# Nanobody replacements against a Bacteroidales START-like domain protein

Target, a START-like domain-containing protein from Bacteroidales: MTKEKFHIEYDMRNTPVAMLWSYISTAYGLKEWFADNARQTGKEVVLDWNGVEQTVQIVAIRTDKFVRYHWAEENDKSYFELRISQSELTDGTMLTVTDFAEPDDVEEAKDLWNYQIETLQRILGCV

Starting binder, a nanobody (VHH) of 112 residues: EVQLVESGGGLVQAGGSLRLSCVASGIGSLLLVAAWYRQPPGNERDWVATIVLTAKTYADSVKGRFTVSRDNAKNTLYLQMNSLEPEDTATYYCWDIQRNIWGQGTLVTVSS

Here is the predicted structure of the unmutated complex.
């Protein structure tokens, strides 16, 4: 039952920080790439796929820097985190995903993130 | 286009195990948001388990006995069923929730 922490870095090219922030930190943004629909009440975001709802809770947030979400149904303290950074040497915007999975599931979890972030990249015009 | 085919059903004695598979066919088919449902003979279709990205949830009646998982390389969703009981007898269906596509089902019969 011990989950392994992992991270994946993605090149978001010339995407403005404020734009990327709006897509990762709000229900309005998440419904464009992460879920089919989303609504927010306080620190809870209800994600929807074809009428099936799942709730994530915002457990840490720092504007233009990162947001951490916890799946409300999970009984542990795991989270996933979406973190923005910029290179001082280039205009490049980077998105780092941090998540937790059991060791046997890490590769599948990374595949899912690659698929989801690719969708976000297409929406933002950076692929 | 995407089609779902369940397999792995059969006759098993109480206390036994089965692993069901749901293979998605079609170009670019990842099962991001999916579920297992079951329909006992003469009854309504009941929810069994849901997998949303990495998050997994289960009906109380199967919690601790059933496990849902994925193999993305094979576009396959699994349902591992352990400690089977006669009450688990049903036709099991997978549902691609995002695409709203159901499989045709696989029959599981648990004998006492």
């Amino acid at each position: 039952m011990t989950k392994e922490k992992f991270h994946i870095e993605y090149d978001m090219r010339n995407t403005p920080v404020a734009m990327l922030w709006s897509y990762i930190s709000t229900a309005y943004g998440l419904k464009e790439w992460f879920a089919d629909n989303a609504r927010q009440t306080g620190k809870e975001v209800v994600l929807d796929w074809n009428g099936v709802e799942q709730t994530v809770q915002i457990v840490a947030i720092r504007t233009d820097k990162f947001v951490r979400y916890h799946w409300a149904e999970e009984n542990d303290k795991s989270y996933f985190e979406l973190r923005i950074s910029q290179s001082e040497l280039t205009d490049g915007t980077m998105l780092t995903v941090t998540d937790f999975a059991e060791p046997d599931d890490v590769e599948e979890a990374k595949d899912l993130w690659n698929y989801q972030i690719e969708t976000l990249q297409r929406i933002l015009g950076c692929v | 286009e995407v089609q779902l085919v369940e397999s792995g059903g059969g006759l098993v004695q109480a206390g036994g195990s089965l692993r069901l598979s749901c293979v998605a066919s079609g170009i670019g088919s990842l099962l991001l948001v999916a579920a297992w449902y079951r329909q006992p003979p003469g009854n309504e279709r009941d929810w069994v388990a849901t997998i949303v990205l990495t998050a997994k949830t289960y009906a109380d009646s199967v919690k601790g006995r059933f496990t849902v998982s994925r193999d993305n390389a094979k576009n396959t969703l699994y349902l591992q069923m352990n400690s089977l009981e006669p009450e688990d007898t049903a036709t099991y269906y997978c549902w691609d929730i995002q695409r709203n596509i159901w499989g045709q089902g696989t029959l599981v019969t648990v004998s006492s």

The site on the target combined an aromatic patch (Phe34, Trp49, Trp71), its neighbours Asn50, Val52, Gln54, Glu73 and Glu74, and a helical stretch from Asp105 to Gln116. The binder's CDR2 lay against the aromatic patch, CDR3 against Trp49, Asn50 and Val52, and CDR1 and the framework reached the helix. Residues were numbered sequentially along each chain, without an antibody scheme.

Every structure and binding outcome here was predicted, and nothing was measured. Each round made replacements in the best binder so far, called the parent sequence.

## CDR2 and CDR3 around the target's tryptophans

The short version for round 1, with L30G, L53I and A55M: likely no change in binding. The binder's Gly30 gave up the contact with the target's Tyr115, and Ile53 kept Phe34 but lost Trp71 and Gln116. Met55 reached beyond Trp71 to Gln54 and Glu74, so gains may have offset losses. The parent sequence stayed.

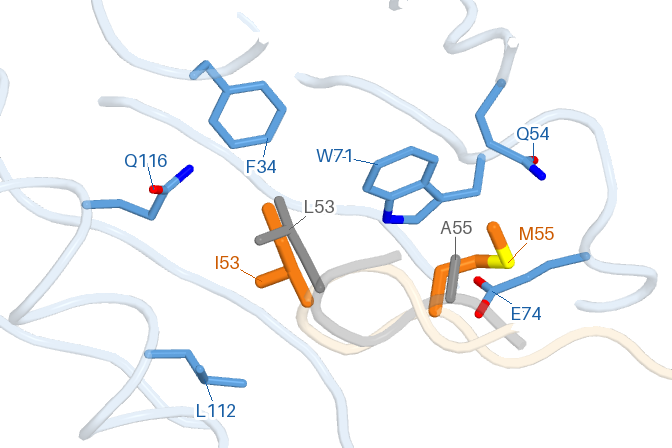
L53I and A55M near the target's Phe34, Gln54, Trp71 and Glu74, with old side chains gray, new ones orange and target residues blue. Here and below, any dashes link polar atoms that lie close in one sampled model; only those that persist from model to model count as bonds in the text.

In round 2, the binder carrying T54E, I97E and N100F was predicted to fall far short of the parent sequence. No reliable pose emerged, leaving the new contacts unknown. The binder's Ile97 had rested on the target's Trp49 and Val52, and Thr54 on Ala109, so charges at these nonpolar contacts were plausibly costly. The effect of Phe100, replacing a contact with the target's Asn50, could not be separated.

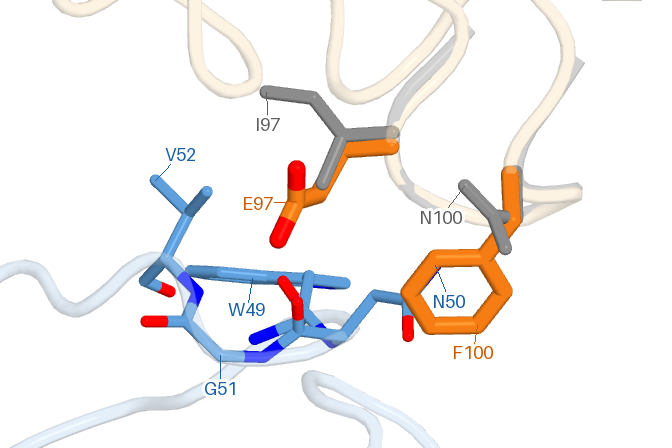
I97E and N100F laid onto the earlier pose, beside the target's Trp49, Asn50 and Val52.

Introduced in round 3, L53M tightened predicted binding. The binder's Leu53 had touched the target's Phe34, Trp71 and Gln116. Met53 left Phe34, held the other two and added Leu112 and Trp113, while the binder's Lys56 gained a backbone hydrogen bond to Glu74. The longer, flexible side chain probably filled this largely hydrophobic space better. L53M was carried forward.

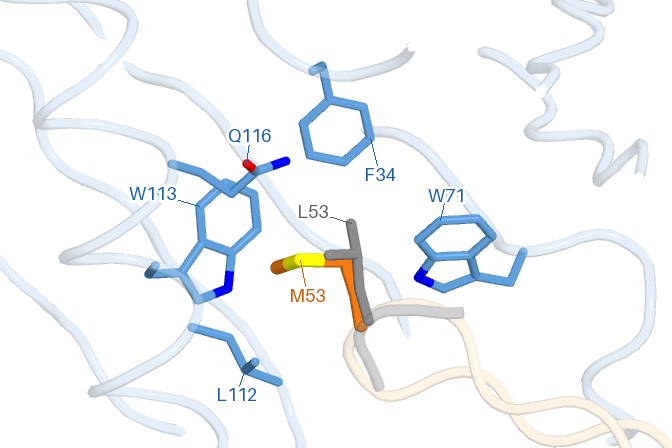
L53M among the target's Phe34, Trp71, Leu112, Trp113 and Gln116.

For the T57H variant of round 4, binding was expected to be on par with the parent sequence. The binder's His57 kept threonine's contact with the target's Glu73 and added a hydrogen bond to Gln54. Such a bond may only replace one made with water, and the replacement was not kept.

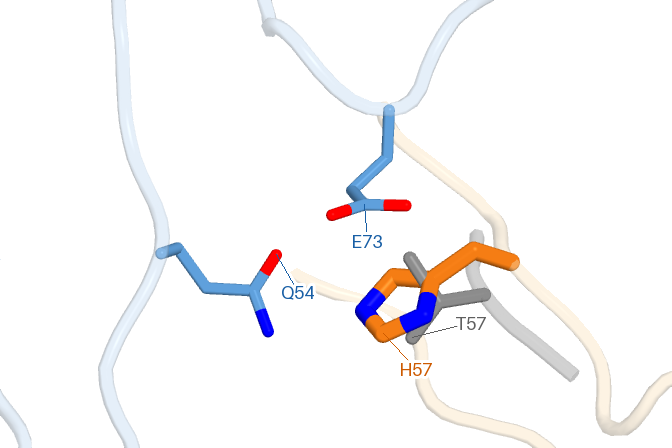
T57H beside the target's Gln54 and Glu73.

Round 5, with V52L, came down to likely worse binding. The binder's Leu52 met the same target residues as valine had, Trp49, Gln54 and Trp71, so the contacts did not explain the loss. Leucine branches farther from the backbone and may have fitted less comfortably between the rings.

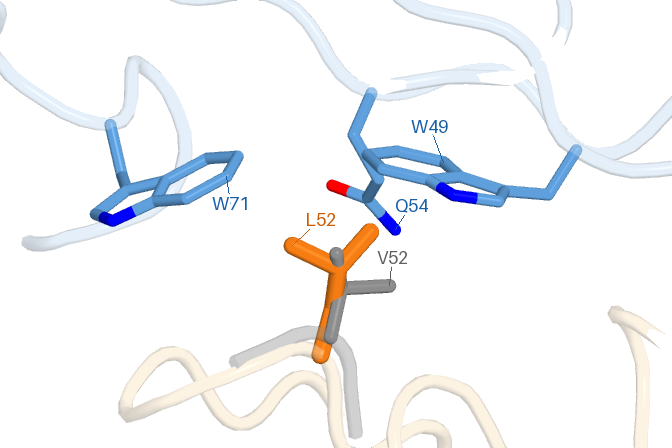
V52L against the target's Trp49, Gln54 and Trp71.

The round 6 binder, carrying M53V, T54M and R99M, underperformed the parent sequence in predicted binding. Its short Val53 only grazed the target's Trp49, Trp71 and Leu112, giving up methionine's close packing. Met54 extended beyond the target's Ala109 to Asp105 and Leu112, and Met99 lost arginine's faint contacts with Asn50 and Tyr115. Underfilling at position 53 was a plausible cause, though it was not isolated.

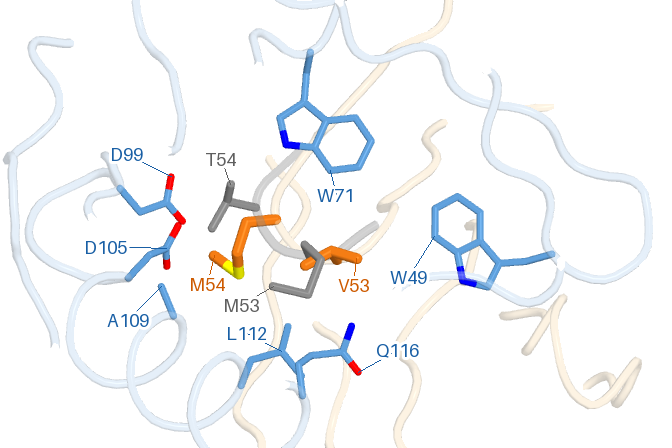
M53V and T54M near the target's Trp71, Asp105, Ala109 and Leu112.

Built into the parent sequence in round 7, L31G, I97K and Q98N greatly loosened predicted binding, and no dependable pose was found. The binder's Leu31 had made no lasting contact, but Ile97 and Gln98 had both made backbone hydrogen bonds with the target's Asn50. As in round 2, a charge replaced the isoleucine lying on Trp49 and Val52, which suggested, without isolating it, a need for hydrophobic packing there.

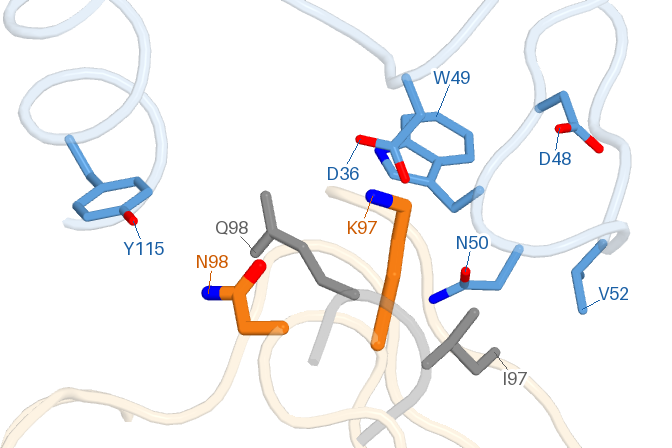
I97K and Q98N laid onto the earlier pose, near the target's Trp49, Asn50, Val52 and Tyr115.

## CDR1, the helix and the aromatic patch

For round 8, with L31F and A55P, the expectation was stronger binding than the parent sequence's. The binder's Phe31 brushed the target's Leu112, and Pro55 added Glu74 to alanine's contact with Trp71. Proline may have helped by offering more nonpolar surface or by stiffening CDR2, but neither replacement was tried alone. The binder's Met53 lost Leu112 and Trp113, so those contacts appeared dispensable. Both replacements were carried forward.

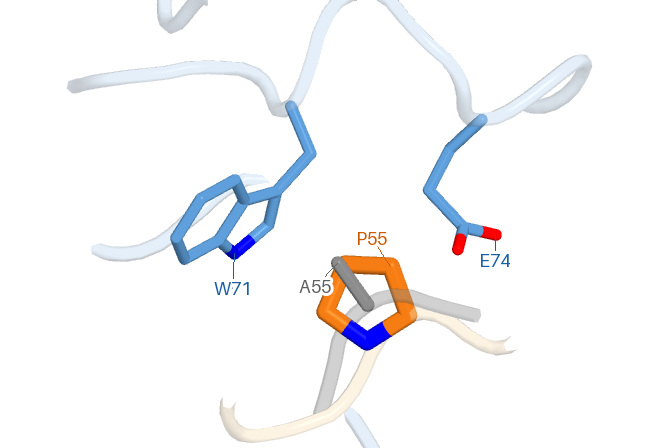
A55P beside the target's Trp71 and Glu74.

In brief, P55F and W95Q in round 9 gave likely worse binding. The binder's Phe55 added the target's Gln54 and Glu73 to proline's contacts, while Gln95 lost the packing of tryptophan on the target's Val52. Removing that large ring from CDR3 may have outweighed any gain in CDR2, or phenylalanine itself may have fitted poorly.

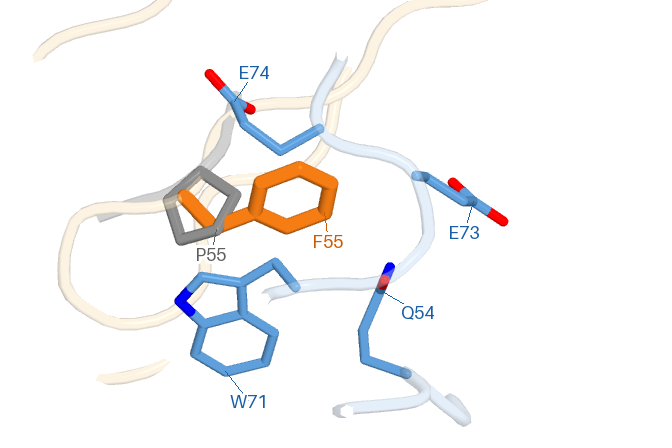
P55F among the target's Gln54, Trp71, Glu73 and Glu74.

Carrying L30W and V33T, the round 10 binder was computed to bind far more weakly than the parent sequence. Its Leu30 had rested on the target's Leu112 and Tyr115, whereas Trp30 met only Asp111, a poorer partner for a large hydrophobic ring. The binder's Thr33 still touched Trp49 but brought a hydroxyl to a previously nonpolar contact. Either could have contributed.

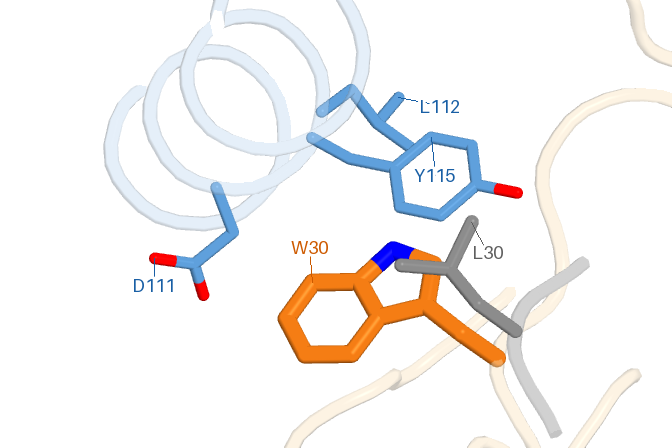
L30W near the target's Asp111, Leu112 and Tyr115.

The round 11 replacements, V52T and N100E, sharply weakened modelled binding. The binder's Thr52 retained the target's Gln54 but lost both Trp49 and Trp71. Glu100 added a hydrogen bond to the existing contact with the target's Asn50. Threonine has nearly valine's shape, so its polarity was a reasonable suspect, although the new charge could also have mattered.

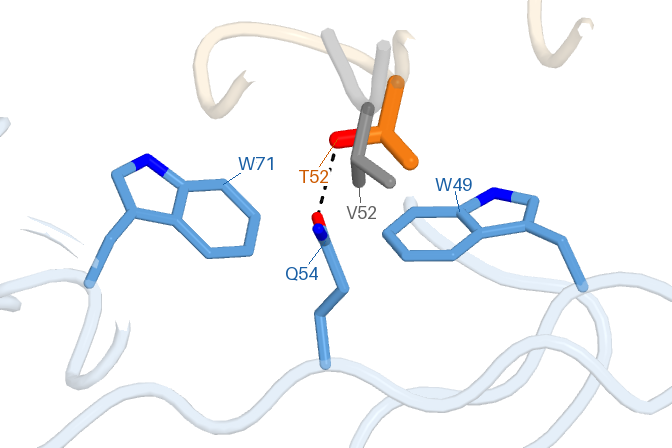
V52T beside the target's Trp49, Gln54 and Trp71.

With V33T, R99I and N100D, the round 12 variant was expected to bind more weakly than the parent sequence. The binder's Thr33 stayed on the target's Trp49, Asp100 stayed on Asn50, and Ile99 lost only a glancing contact with Asn50. These small shifts explained little. The polar residue at position 33, or a more negative CDR3 facing an acidic target, may have been responsible.

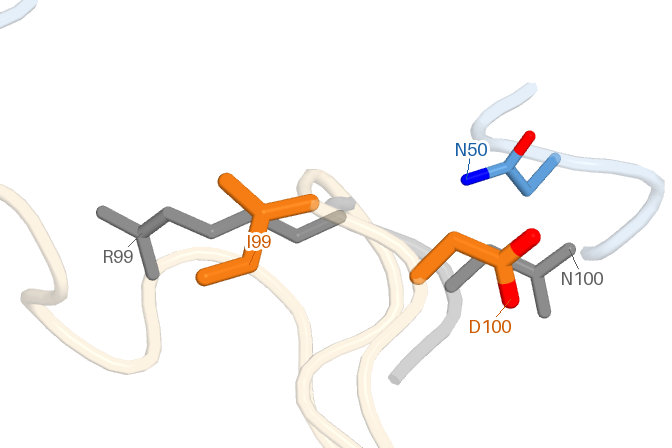
N100D and R99I near the target's Asn50.

The summary for L32V and V52D in round 13: likely much worse binding. The binder's Val32 traded the target's Gln116 for Tyr115. Asp52 kept all of valine's neighbours, Trp49, Gln54 and Trp71, but placed a carboxylate against the two rings. Stripping water from that charge was probably expensive, in keeping with round 11.

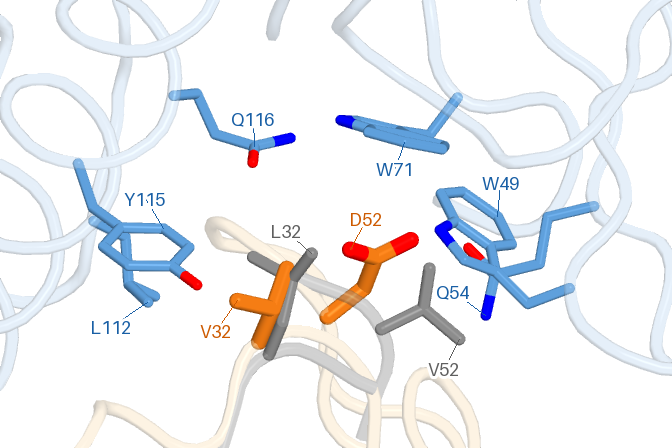
V52D and L32V near the target's Trp49, Trp71, Tyr115 and Gln116.

In round 14, the binder with L32F and T54G lagged far behind the parent sequence in predicted binding. Its Phe32 added the target's Trp49, Leu112 and Tyr115 to Gln116. The binder's Gly54 made a backbone hydrogen bond to the target's Gln54, where threonine had skimmed Trp71 and Asp99. However, the binder's Leu30 left Leu112, its Val52 left Trp71, and Gln98 lost its bond to Asn50. The bulky ring or a more flexible CDR2 may have displaced established contacts.

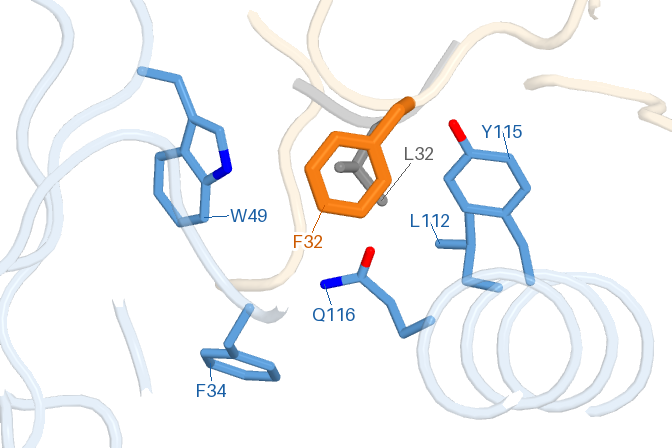
L32F among the target's Trp49, Leu112, Tyr115 and Gln116.

## The CDR loops from Tyr115 to Glu74

Added to the parent sequence in round 15, G28N, M53F and P55L strengthened predicted binding. The binder's Asn28 reached the target's Tyr115, where glycine had made no lasting contact. Phe53 added Trp49 to methionine's Phe34, Trp71 and Gln116, setting a ring among three aromatic residues. Leu55 extended from Trp71 and Glu74 to Gln54 and Glu73, and the binder's Asn72 gained a hydrogen bond to Asp111. Fuller packing was a plausible reason, though no single replacement could be credited. All three were carried forward.

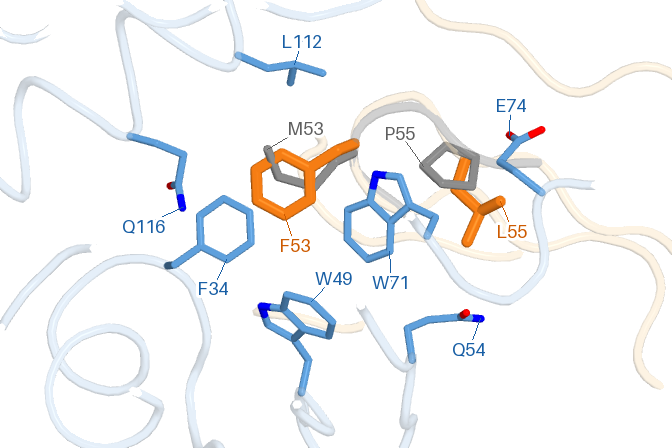
M53F and P55L near the target's Phe34, Trp49, Gln54, Trp71 and Glu74.

For N100D alone, in round 16, expected binding was level with the parent sequence's. The binder's Asp100 touched the target's Asn50 as asparagine had, and it was not kept. This tolerance pointed toward V33T or R99I as the cause in round 12, although the parent sequence had since changed.

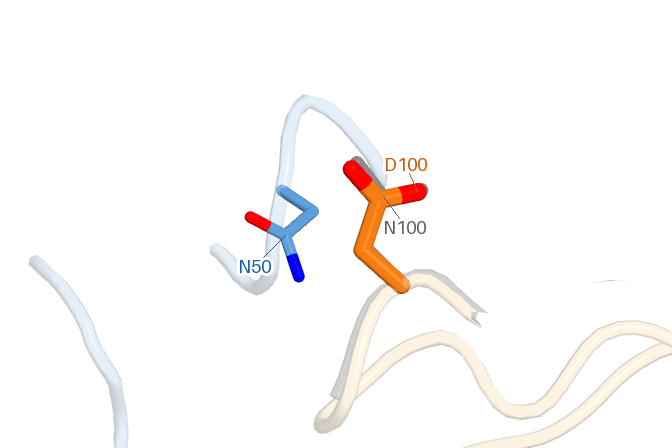
N100D beside the target's Asn50.

Round 17, with V52I and F53M, amounted to likely unchanged binding, and the parent sequence stayed. The binder's Ile52 kept the target's Trp49, Gln54 and Trp71, while Met53 exchanged Trp49 for Leu112 and Trp113. Isoleucine shares valine's branching next to the backbone, which may explain why it seemed better tolerated than leucine. The two replacements could also have offset each other.

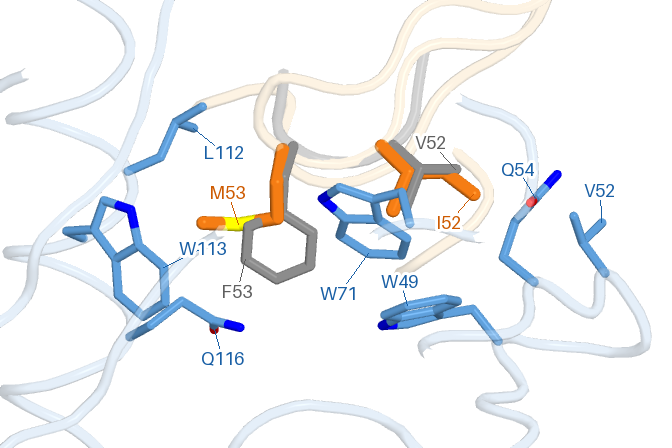
F53M and V52I near the target's Trp49, Trp71, Leu112 and Trp113.

The round 18 binder, carrying L55G, I97L and R99Y, was predicted to perform far below the parent sequence. Its Gly55 barely reached the target's Glu74, giving up leucine's packing there and on Gln54, Trp71 and Glu73. Leu97 preserved isoleucine's contacts, and Tyr99 gained a hydrogen bond to the target's Tyr115. The binder also lost the Lys56 salt bridge to Asp105 and hydrogen bonds from Asn72 to Glu108 and Gln98 to Asn50. Removing the side chain at position 55 seemed the likeliest cause, but it was not tested alone.

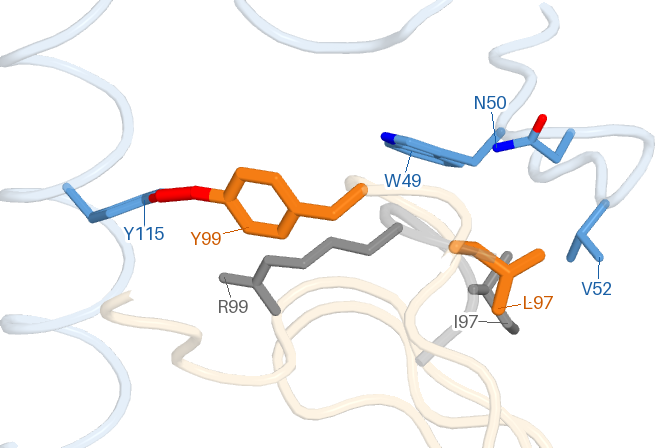
I97L and R99Y near the target's Trp49, Asn50, Val52 and Tyr115.

## The whole interface

The best design came from round 15 and differed from the start by G28N, L31F, L53F and A55L. Its interface was modelled with confidence, and it was predicted to bind far better than the starting binder.

Final binder: EVQLVESGGGLVQAGGSLRLSCVASGINSLFLVAAWYRQPPGNERDWVATIVFTLKTYADSVKGRFTVSRDNAKNTLYLQMNSLEPEDTATYYCWDIQRNIWGQGTLVTVSS

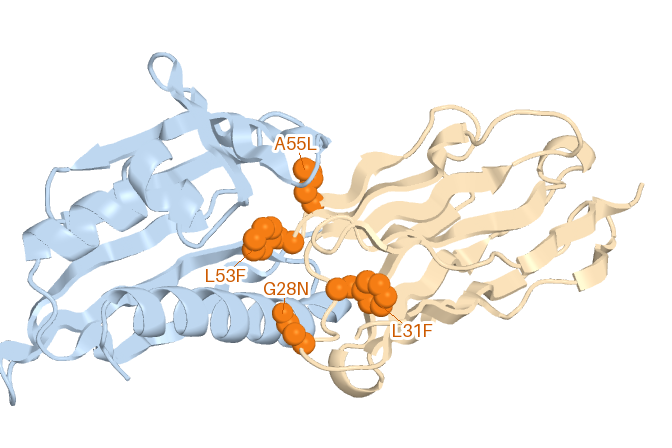
The final complex, with the target pale blue, the binder pale orange and side chains that differ from the start as orange spheres.

The predictions favored hydrophobic CDR2 side chains on the target's aromatic patch. In the binder, that meant valine or perhaps isoleucine at 52, methionine or phenylalanine at 53, and leucine or proline at 55 against the target's Trp71. The better designs also kept the binder's Val33, Trp95 and Ile97 on the target's Trp49 and Val52, and its Leu30 and Leu32 toward the helix. Polar support came from the binder's Lys56 with Asp105, Asn72 with Glu108 and Asp111, and the CDR3 backbone with Asn50. Binder position 57 tolerated histidine, and position 100 tolerated aspartate.

The predictions disfavored leucine at binder position 52. On the weaker evidence of combined replacements, they also disfavored polar or charged residues at 33, 52, 95 and 97, valine at 53, large rings at 30 and 32, and glycine at 54 or 55. Extra hydrogen bonds did not by themselves improve predicted binding, which seemed to depend more on well-fitted nonpolar packing around the target's Trp49 and Trp71.